# Mutating a helical minibinder against TrmB

The target is the transcriptional regulator TrmB from Pyrolobus fumarii, possibly a single domain of it: MGPVELAAIEIAAQRVKLPSGREITPLEALKFCYNLSETDIEILIVMLQGGKYDVETLANKLGLSKATINRSLNKLAAIGFVERERETRKTAGRPRYFYYIRDPANLLSKIQNDLDFCAKAFEEGIKNMLLSSLRKAVAKTNE

The starting binder has 80 residues: DKKEKKKLKKEIKKEKKELIKLAEEAVKKGKKGAYLLNFAVFLYAAFTAFLVKYGDEEFLKQILENMKKNKKIVKKANKQ

A model of the two together, with the target as the first chain:
């Protein structure tokens, strides 16, 4: 693992101490906002290093079933993180699919915008919850 | 105080821009793992954006120090 890759891991796992004393990492925030599993993150990290991957290669690399990998790839494709490309074999058989990240720079911009949106949605949810509780308290007082 | 928090937020924004620029330099140099580094830096920047908005002075100082540390980490990695 090279020095740039080590730096990336260190930054993505950098703990930030909250006022409660609890520590969280940037990676935990990503998992929360996109509802990602550990498998989803492992696949994404592999693919961010470059290349195209089929289901079998990822399954062998990560020590997981093809079903689990395929489920994660479908999810990552649906949220726009990865692309799927069909390969036509010379011999007869089921089409083979490869997965890759088409434009890493664009993906990074998308993730930043989505995390900003997630943070604002969380903020609005807190405000709405507080307003609902206040309205219930006022209604009980008037009873 | 409110003035000190505004100063810290301005400095954090400056440090964030410099950190992102350093990560983009790795991509321009074609370094192995540069897109993973950009991912990590953008993720860190997005992760802190919400927290910085509502952080007290002590928390903002922590984030500023972390930004400076991350710049050193990336600078060292870019030197190989």
């Amino acid at each position: 693992m090279g020095p740039v890759e080590l730096a990336a891991i260190e930054i993505a796992a950098q703990r930030v101490k909250l006022p409660s004393g609890r520590e969280i990492t940037p990676l935990e925030a990503l998992k929360f906002c996109y509802n990602l599993s550990e498998t989803d993150i492992e696949i994404l990290i592999v693919m961010l290093q470059g290349g195209k991957y089929d289901v079998e290669t990822l399954a062998n690399k990560l020590g997981l079933s093809k079903a689990t990998i395929n489920r994660s790839l479908n999810k990552l494709a649906a949220i726009g993180f990865v692309e799927r490309e069909r390969e036509t074999r010379k011999t007869a058989g089921r089409p083979r699919y490869f997965y890759y990240i088409r434009d890493p720079a664009n993906l990074l911009s998308k993730i930043q915008n989505d995390l900003d949106f997630c943070a604002k949605a969380f903020e609005e949810g807190i405000k709405n919850m507080l307003l609902s509780s206040l309205r219930k308290a006022v209604a009980k007082t008037n009873e | 105080d409110k003035k000190e928090k505004k100063k810290l937020k301005k400095e954090i924004k400056k440090e964030k821009k410099e950190l992102i620029k350093l990560a983009e330099e790795a991509v321009k140099k074609g370094k192995k793992g540069a897109y993973l580094l950009n991912f990590a830096v953008f993720l860190y920047a997005a992760f802190t954006a919400f927290l910085v908005k509502y952080g007290d002075e002590e928390f903002l100082k922590q984030i500023l120090e972390n930004m400076k540390k991350n710049k050193k980490i990336v600078k060292k990695a870019n030197k190989q």

The site is largely hydrophobic and built mostly from target helices, with strand residues V16, L18 and I24 along one side. The binder's second helix lies across it, running from target V4 and A8 past L30 and L108 to F122. The third helix adds contacts around target E10, I11 and Q14.

All structures and outcomes here come from computation, not from measurements at the bench. Each design is made from, and compared with, the best so far, called the incumbent.

## K69H

What does histidine do at position 69 of the third helix?

Prediction: The modelled interface is about as good as before. K69 only grazes target E10 and Q14, while H69 hydrogen bonds to E10. A bond at the rim may gain little over bonding to water. The starting design remains the incumbent.

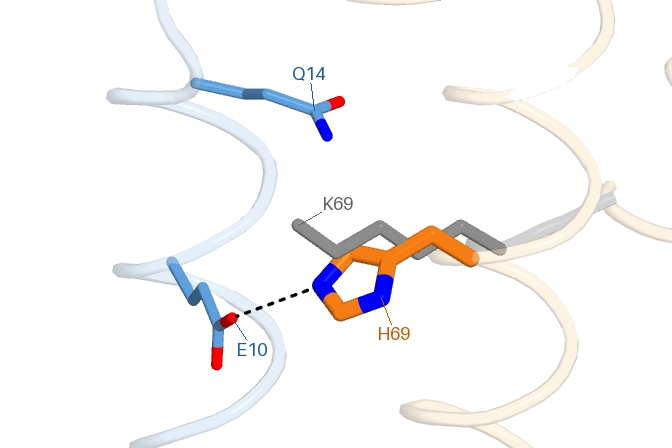
K69H beside target E10 and Q14, with the old side chain gray, the new one orange and target residues blue. These views use one predicted model apiece and draw its polar contacts as dashes; only those that persist from model to model count as bonds in the text.

## Q80L

Does a hydrophobic last residue matter?

Prediction: Predicted binding is essentially unchanged. Leucine rests against target P3, which glutamine hardly reaches, but a contact from a presumably mobile chain end may be worth little. Q80 stays.

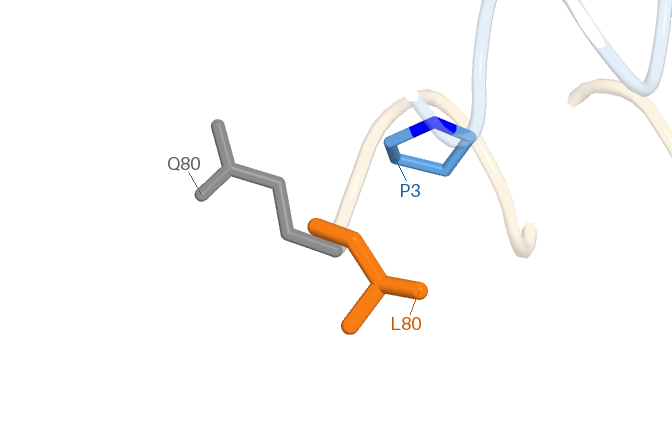
Q80L with target P3.

## L37K, F50A and F59T

What follows from replacing three hydrophobic residues in the second and third helices?

Prediction: This is a poorer predicted binder, with no reliable placement on the target. In the incumbent, L37 covers target V4, A7 and A8, F50 meets A119 and F122, and F59 meets V16. Losing so much nonpolar surface is a plausible cause, though the mutations cannot be judged separately. None is kept.

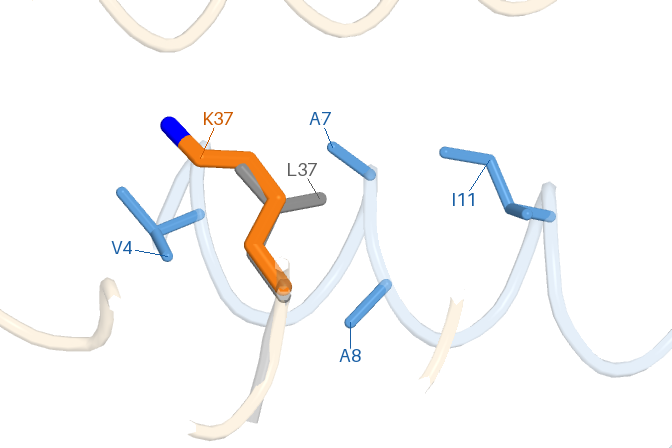
L37K with target V4, A7, A8 and I11.

## K32P, F42I and K53S

How do one loop mutation and two in the second helix combine?

Prediction: The modelled interface improves. I42 keeps the phenylalanine's contact with target L108 and adds Q112. P32, like the lysine, only brushes target V4 and E5, and S53 gives up a salt bridge to target E123.

Binder Y35 also gains target A105 and L108, and binder F50 gains target F32, while a few contacts elsewhere lapse. The helix may be seated better, but no single mutation can take the credit. All three enter the new incumbent.

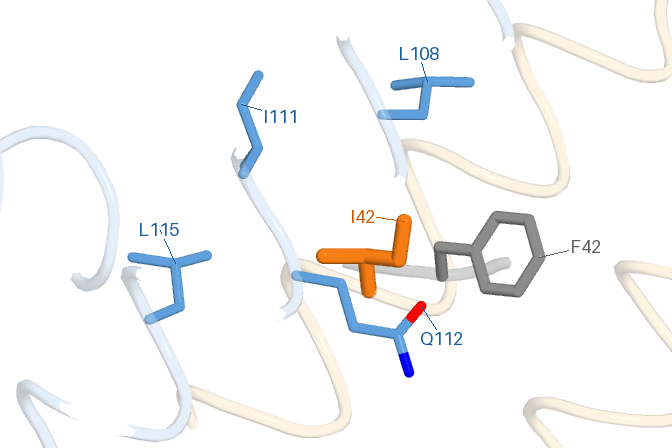
F42I with target L108, I111, Q112 and L115.

## I20T, L37W and F39Y

What about threonine in the first helix and larger aromatics in the second?

Prediction: The modelled interface deteriorates sharply, and the binder's position becomes uncertain. I20 has only a glancing contact with target Q112, but L37 fits against V4, A7 and A8, and F39 sits among L30, L48 and L108. Tryptophan may crowd the first patch, and tyrosine may bury an unpaired hydroxyl in the second. The incumbent stands.

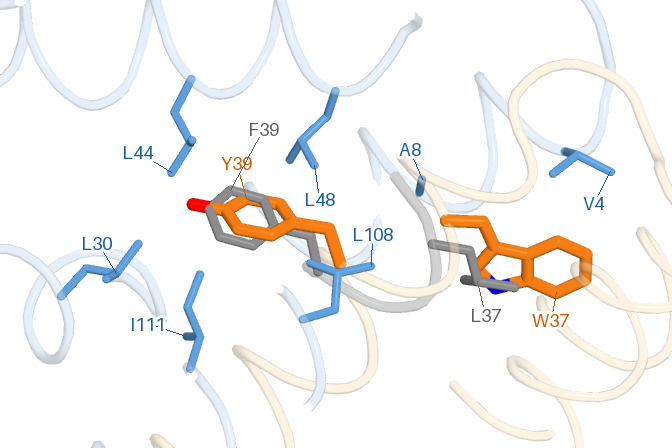
F39Y and L37W with target V4, A8, L30, L44, L48, L108 and I111.

## Y35E, L37I and F50H

How does the design fare with these three changes along the second helix?

Prediction: It is predicted to bind much more weakly. I37 preserves the leucine's contacts, but E35 keeps only target P104, losing A105 and L108. H50 retains A119 and lets go of target F32, C33, C118 and F122. Polar groups on these two nonpolar patches are the likelier culprits. The set is dropped.

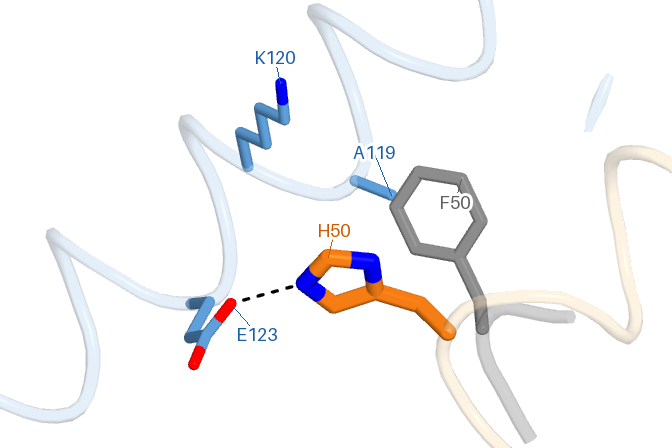
F50H with target A119, K120 and E123, the old binder laid onto the new pose.

## F47I

What happens when isoleucine replaces a ring in the middle of the second helix?

Prediction: The result is a far better predicted binder. F47 touches target V16, I24, T25 and P26, whereas I47 keeps only P26. Binder L51 and F59 also lose target V16, while F50 gains A29.

The contacts alone do not explain so large a gain. Perhaps the ring is too bulky here and a smaller side chain lets the helix settle. F47I is carried forward.

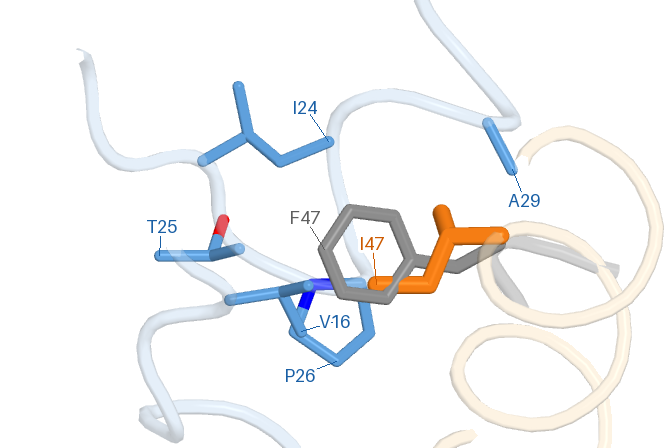
F47I with target V16, I24, T25, P26 and A29.

## A40P, Y54K and V74F

What do proline and lysine in the second helix do alongside phenylalanine in the third?

Prediction: Predicted binding is much weaker, and no dependable pose emerges. A40 nestles against target A8, I11 and A12, Y54 hydrogen bonds to the E123 backbone and touches I126, and V74 skims I11. Proline lacks the backbone NH that a helix needs, which makes A40P a suspect, though an untested one on its own. All three are discarded.

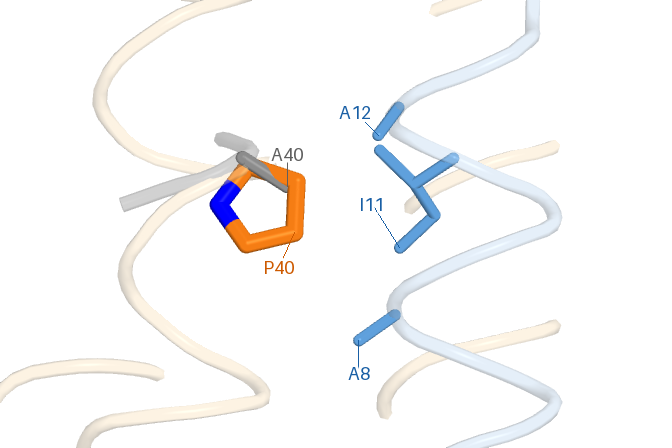
A40P with target A8, I11 and A12.

## N70D

Does it matter whether this third-helix residue is an amide or an acid?

Prediction: The modelled interface deteriorates. Both side chains touch target I11 and hydrogen bond to Q14, and contacts elsewhere shift in both directions, so they offer no clear explanation. A negative charge near target E10 might carry a cost in this setting. N70 stays.

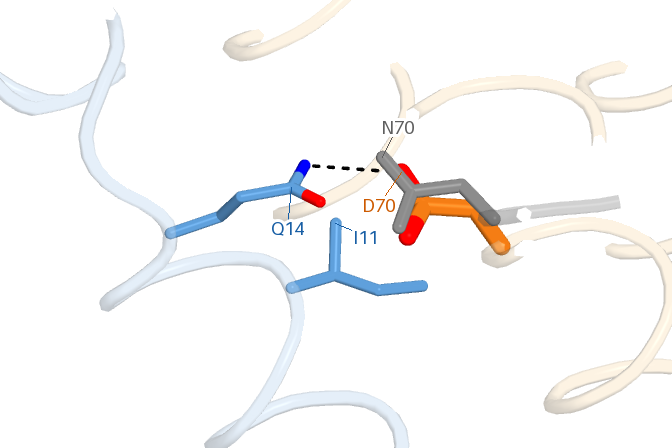
N70D with target I11 and Q14.

## E24S, G33W and N70Y

What comes of serine in the first helix, tryptophan in a loop and tyrosine in the third helix?

Prediction: This is a much poorer predicted binder. Position 24 still only grazes target Q112, and Y70 keeps the contacts with I11 and Q14. W33 now presses on target V4 and E5, but binder K31 loses V4 and L36 loses A8 and I45. Replacing a flexible glycine with so large a residue may disturb this end of the interface. The incumbent is unchanged.

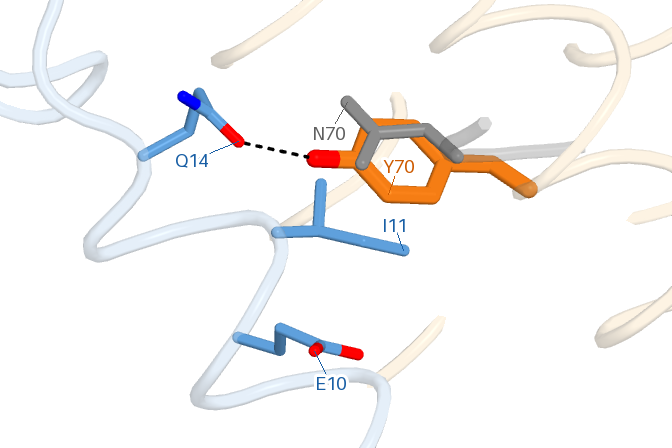
N70Y with target E10, I11 and Q14.

## L36F, L37M and I73Y

How does exchanging three aliphatic residues in the second and third helices play out?

Prediction: The design is predicted to bind more weakly. F36 adds target I9 to the leucine's A8 and I45, but M37 and Y73 both lose A7, and binder N66 loses its hydrogen bond to Q14. The original shapes may fit this target helix more closely, and they are retained.

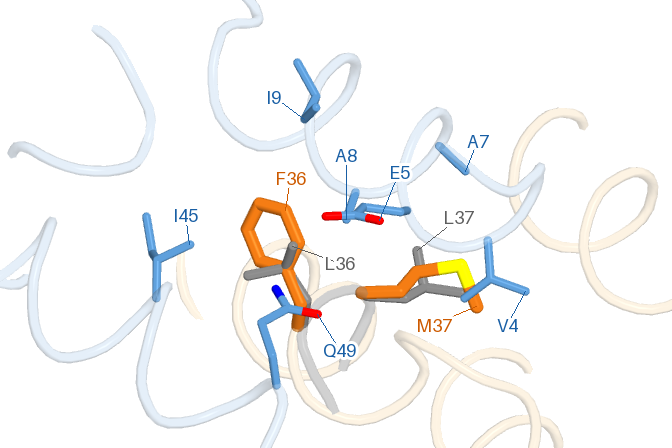
L36F and L37M with target V4, E5, A7, A8, I9, I45 and Q49.

## T48A

What does alanine do at position 48 of the second helix?

Prediction: The modelled interface neither improves nor deteriorates appreciably. That fits a position where neither side chain makes lasting contact with the target. T48 stays.

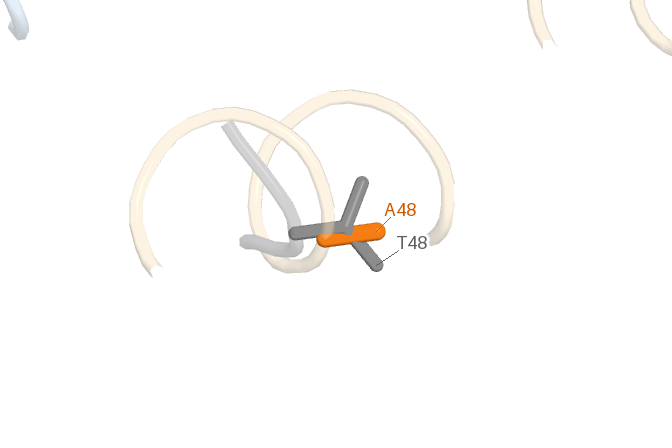
T48A, with no target residue close enough to be drawn.

## L37N, L43R and F50I

What if the second helix takes an amide, a positive charge and a branched side chain?

Prediction: The modelled interface deteriorates badly, leaving no trustworthy pose. L37 covers target V4, A7 and A8, L43 lies against P26, L27 and L30, and F50 fills the patch around F32 and C118. Asparagine and arginine would both be costly to bury on such surfaces, and the effect of I50 cannot be separated from theirs. None is adopted.

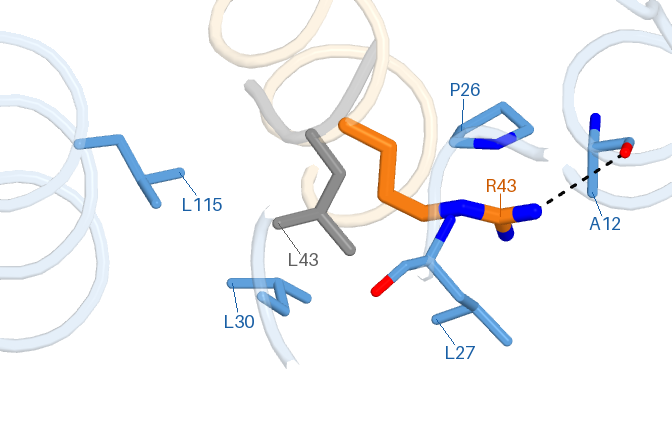
L43R with target A12, P26, L27, L30 and L115.

## D1S, N38L and F50M

What is the effect of a new first residue and two swaps in the second helix?

Prediction: The design is predicted to bind more tightly. Position 1 has no steady hold on the target either way. L38 meets target L108 as asparagine does, but with a nonpolar surface to match. M50 keeps target F32, C118 and A119, and trades A29 and C33 for F122.

Better hydrophobic matching at 38, methionine's flexibility at 50, or both could account for the gain. This trio joins the incumbent.

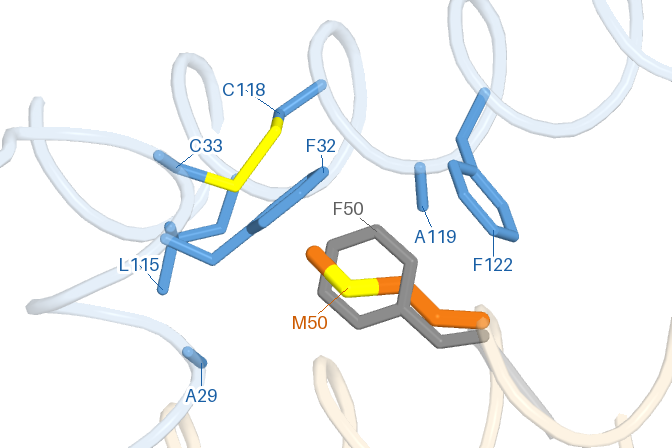
F50M with target A29, F32, C33, L115, C118, A119 and F122.

## I47A

What happens if position 47 shrinks again?

Prediction: Alanine makes a poorer predicted binder. In this incumbent I47 sits against target I24 and P26, while A47 only brushes T25, P26 and A29. Together with F47I, this suggests a space that suits a medium-sized side chain. I47 is kept.

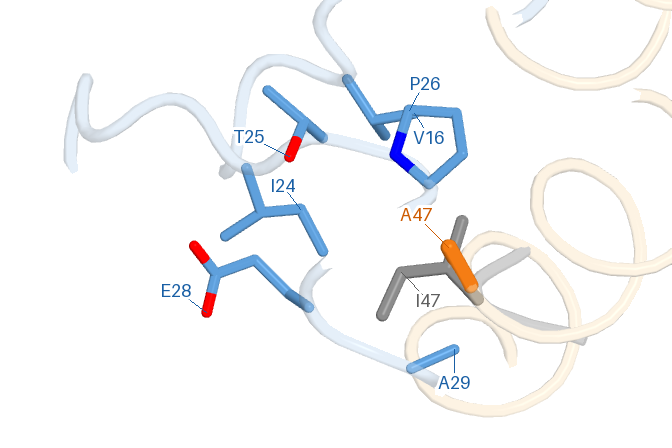
I47A with target V16, I24, T25, P26, E28 and A29.

## F59V

How does valine compare with phenylalanine at this third-helix position?

Prediction: Predicted binding is about level. F59 touches target P19, and V59 has no persistent target contact, so this peripheral interaction appears dispensable. The incumbent keeps F59.

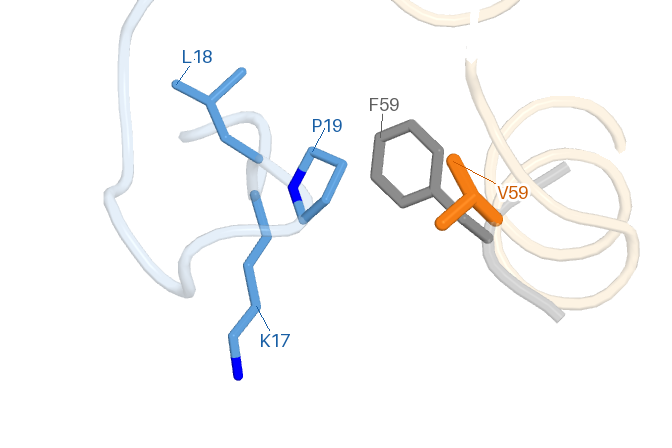
F59V with target K17, L18 and P19.

## P32L, A34N and F59W

What follows from two changes around the start of the second helix and a larger ring in the third?

Prediction: The modelled interface deteriorates. L32 loses the proline's faint contact with target V4 and E5, and position 34 still just skims V4. W59 trades target P19 for a hydrogen bond to the K17 backbone. Binder K31, L36 and L51 lose target V4, A8 and V16 respectively, which may outweigh the contacts gained. The set is not carried forward.

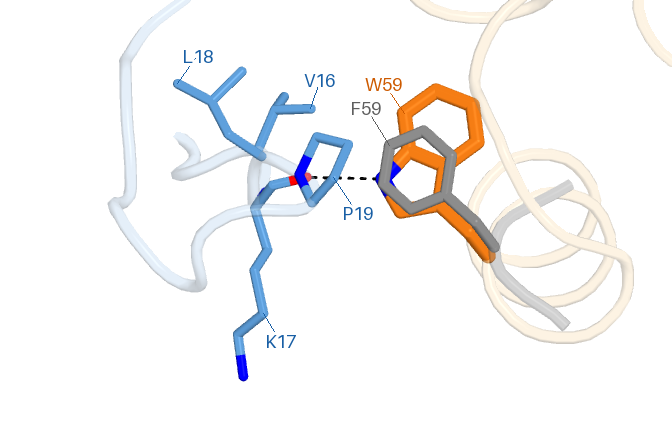
F59W with target V16, K17, L18 and P19.

## K16R, Y44A and N70D

What does one mutation in each helix add up to?

Prediction: This is about as good a predicted binder as the incumbent. R16 loses a marginal contact with target D116. A44 keeps target P26 but gives up I11, which D70 touches while preserving the hydrogen bond to Q14.

N70D alone is unfavorable in an earlier incumbent, so its cost may depend on its surroundings or be offset here. The incumbent remains.

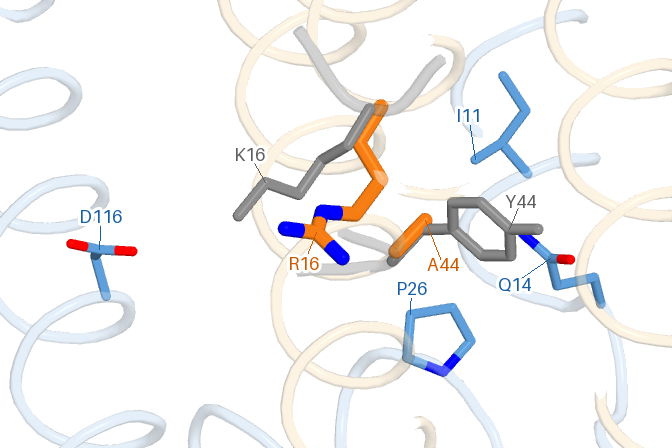
Y44A and K16R with target I11, Q14, P26 and D116.

## The final design

The best design carries D1S, K32P, N38L, F42I, F47I, F50M and K53S. It is a far better predicted binder than the start, with a confidently modelled interface.

Its sequence is: SKKEKKKLKKEIKKEKKELIKLAEEAVKKGKPGAYLLLFAVILYAAITAMLVSYGDEEFLKQILENMKKNKKIVKKANKQ

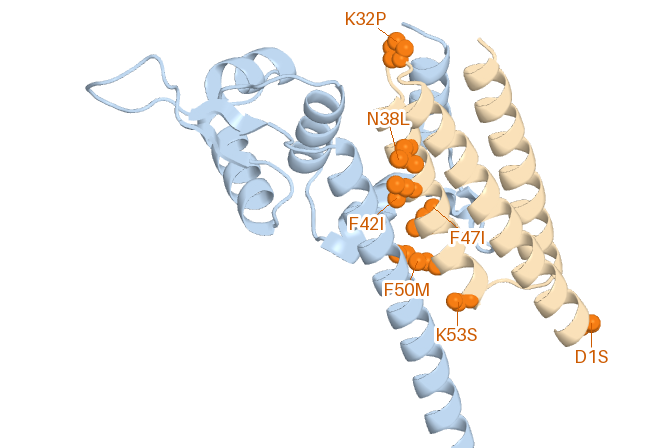
The final complex, with the target pale blue, the binder pale orange and side chains that differ from the start as orange spheres.

## What this target wants

The predictions favor a closely fitted, hydrophobic second helix. Binder L36, L37 and A40 cover the target helix around A8. Y35, L38, F39 and I42 surround target L108, L43 lies against L27 and L30, and M50 reaches F32, C118 and F122. The clearest evidence concerns position 47, beside target I24 and P26, where isoleucine is preferred to both phenylalanine and alanine. Most other preferences rest on combined mutations and are less certain.

On the third helix, the predictions lean toward asparagine at 70, bonded to target Q14, and isoleucine at 73, against A7. Single swaps at 48, 59, 69 and 80 make little difference, even when they add a contact.

The modelled outcomes argue against sets that put polar or charged residues at 35, 37, 43 or 50, a hydroxyl at 39, proline at 40 or tryptophan at 33 or 37. They favor nonpolar side chains sized to the space available along the central helix.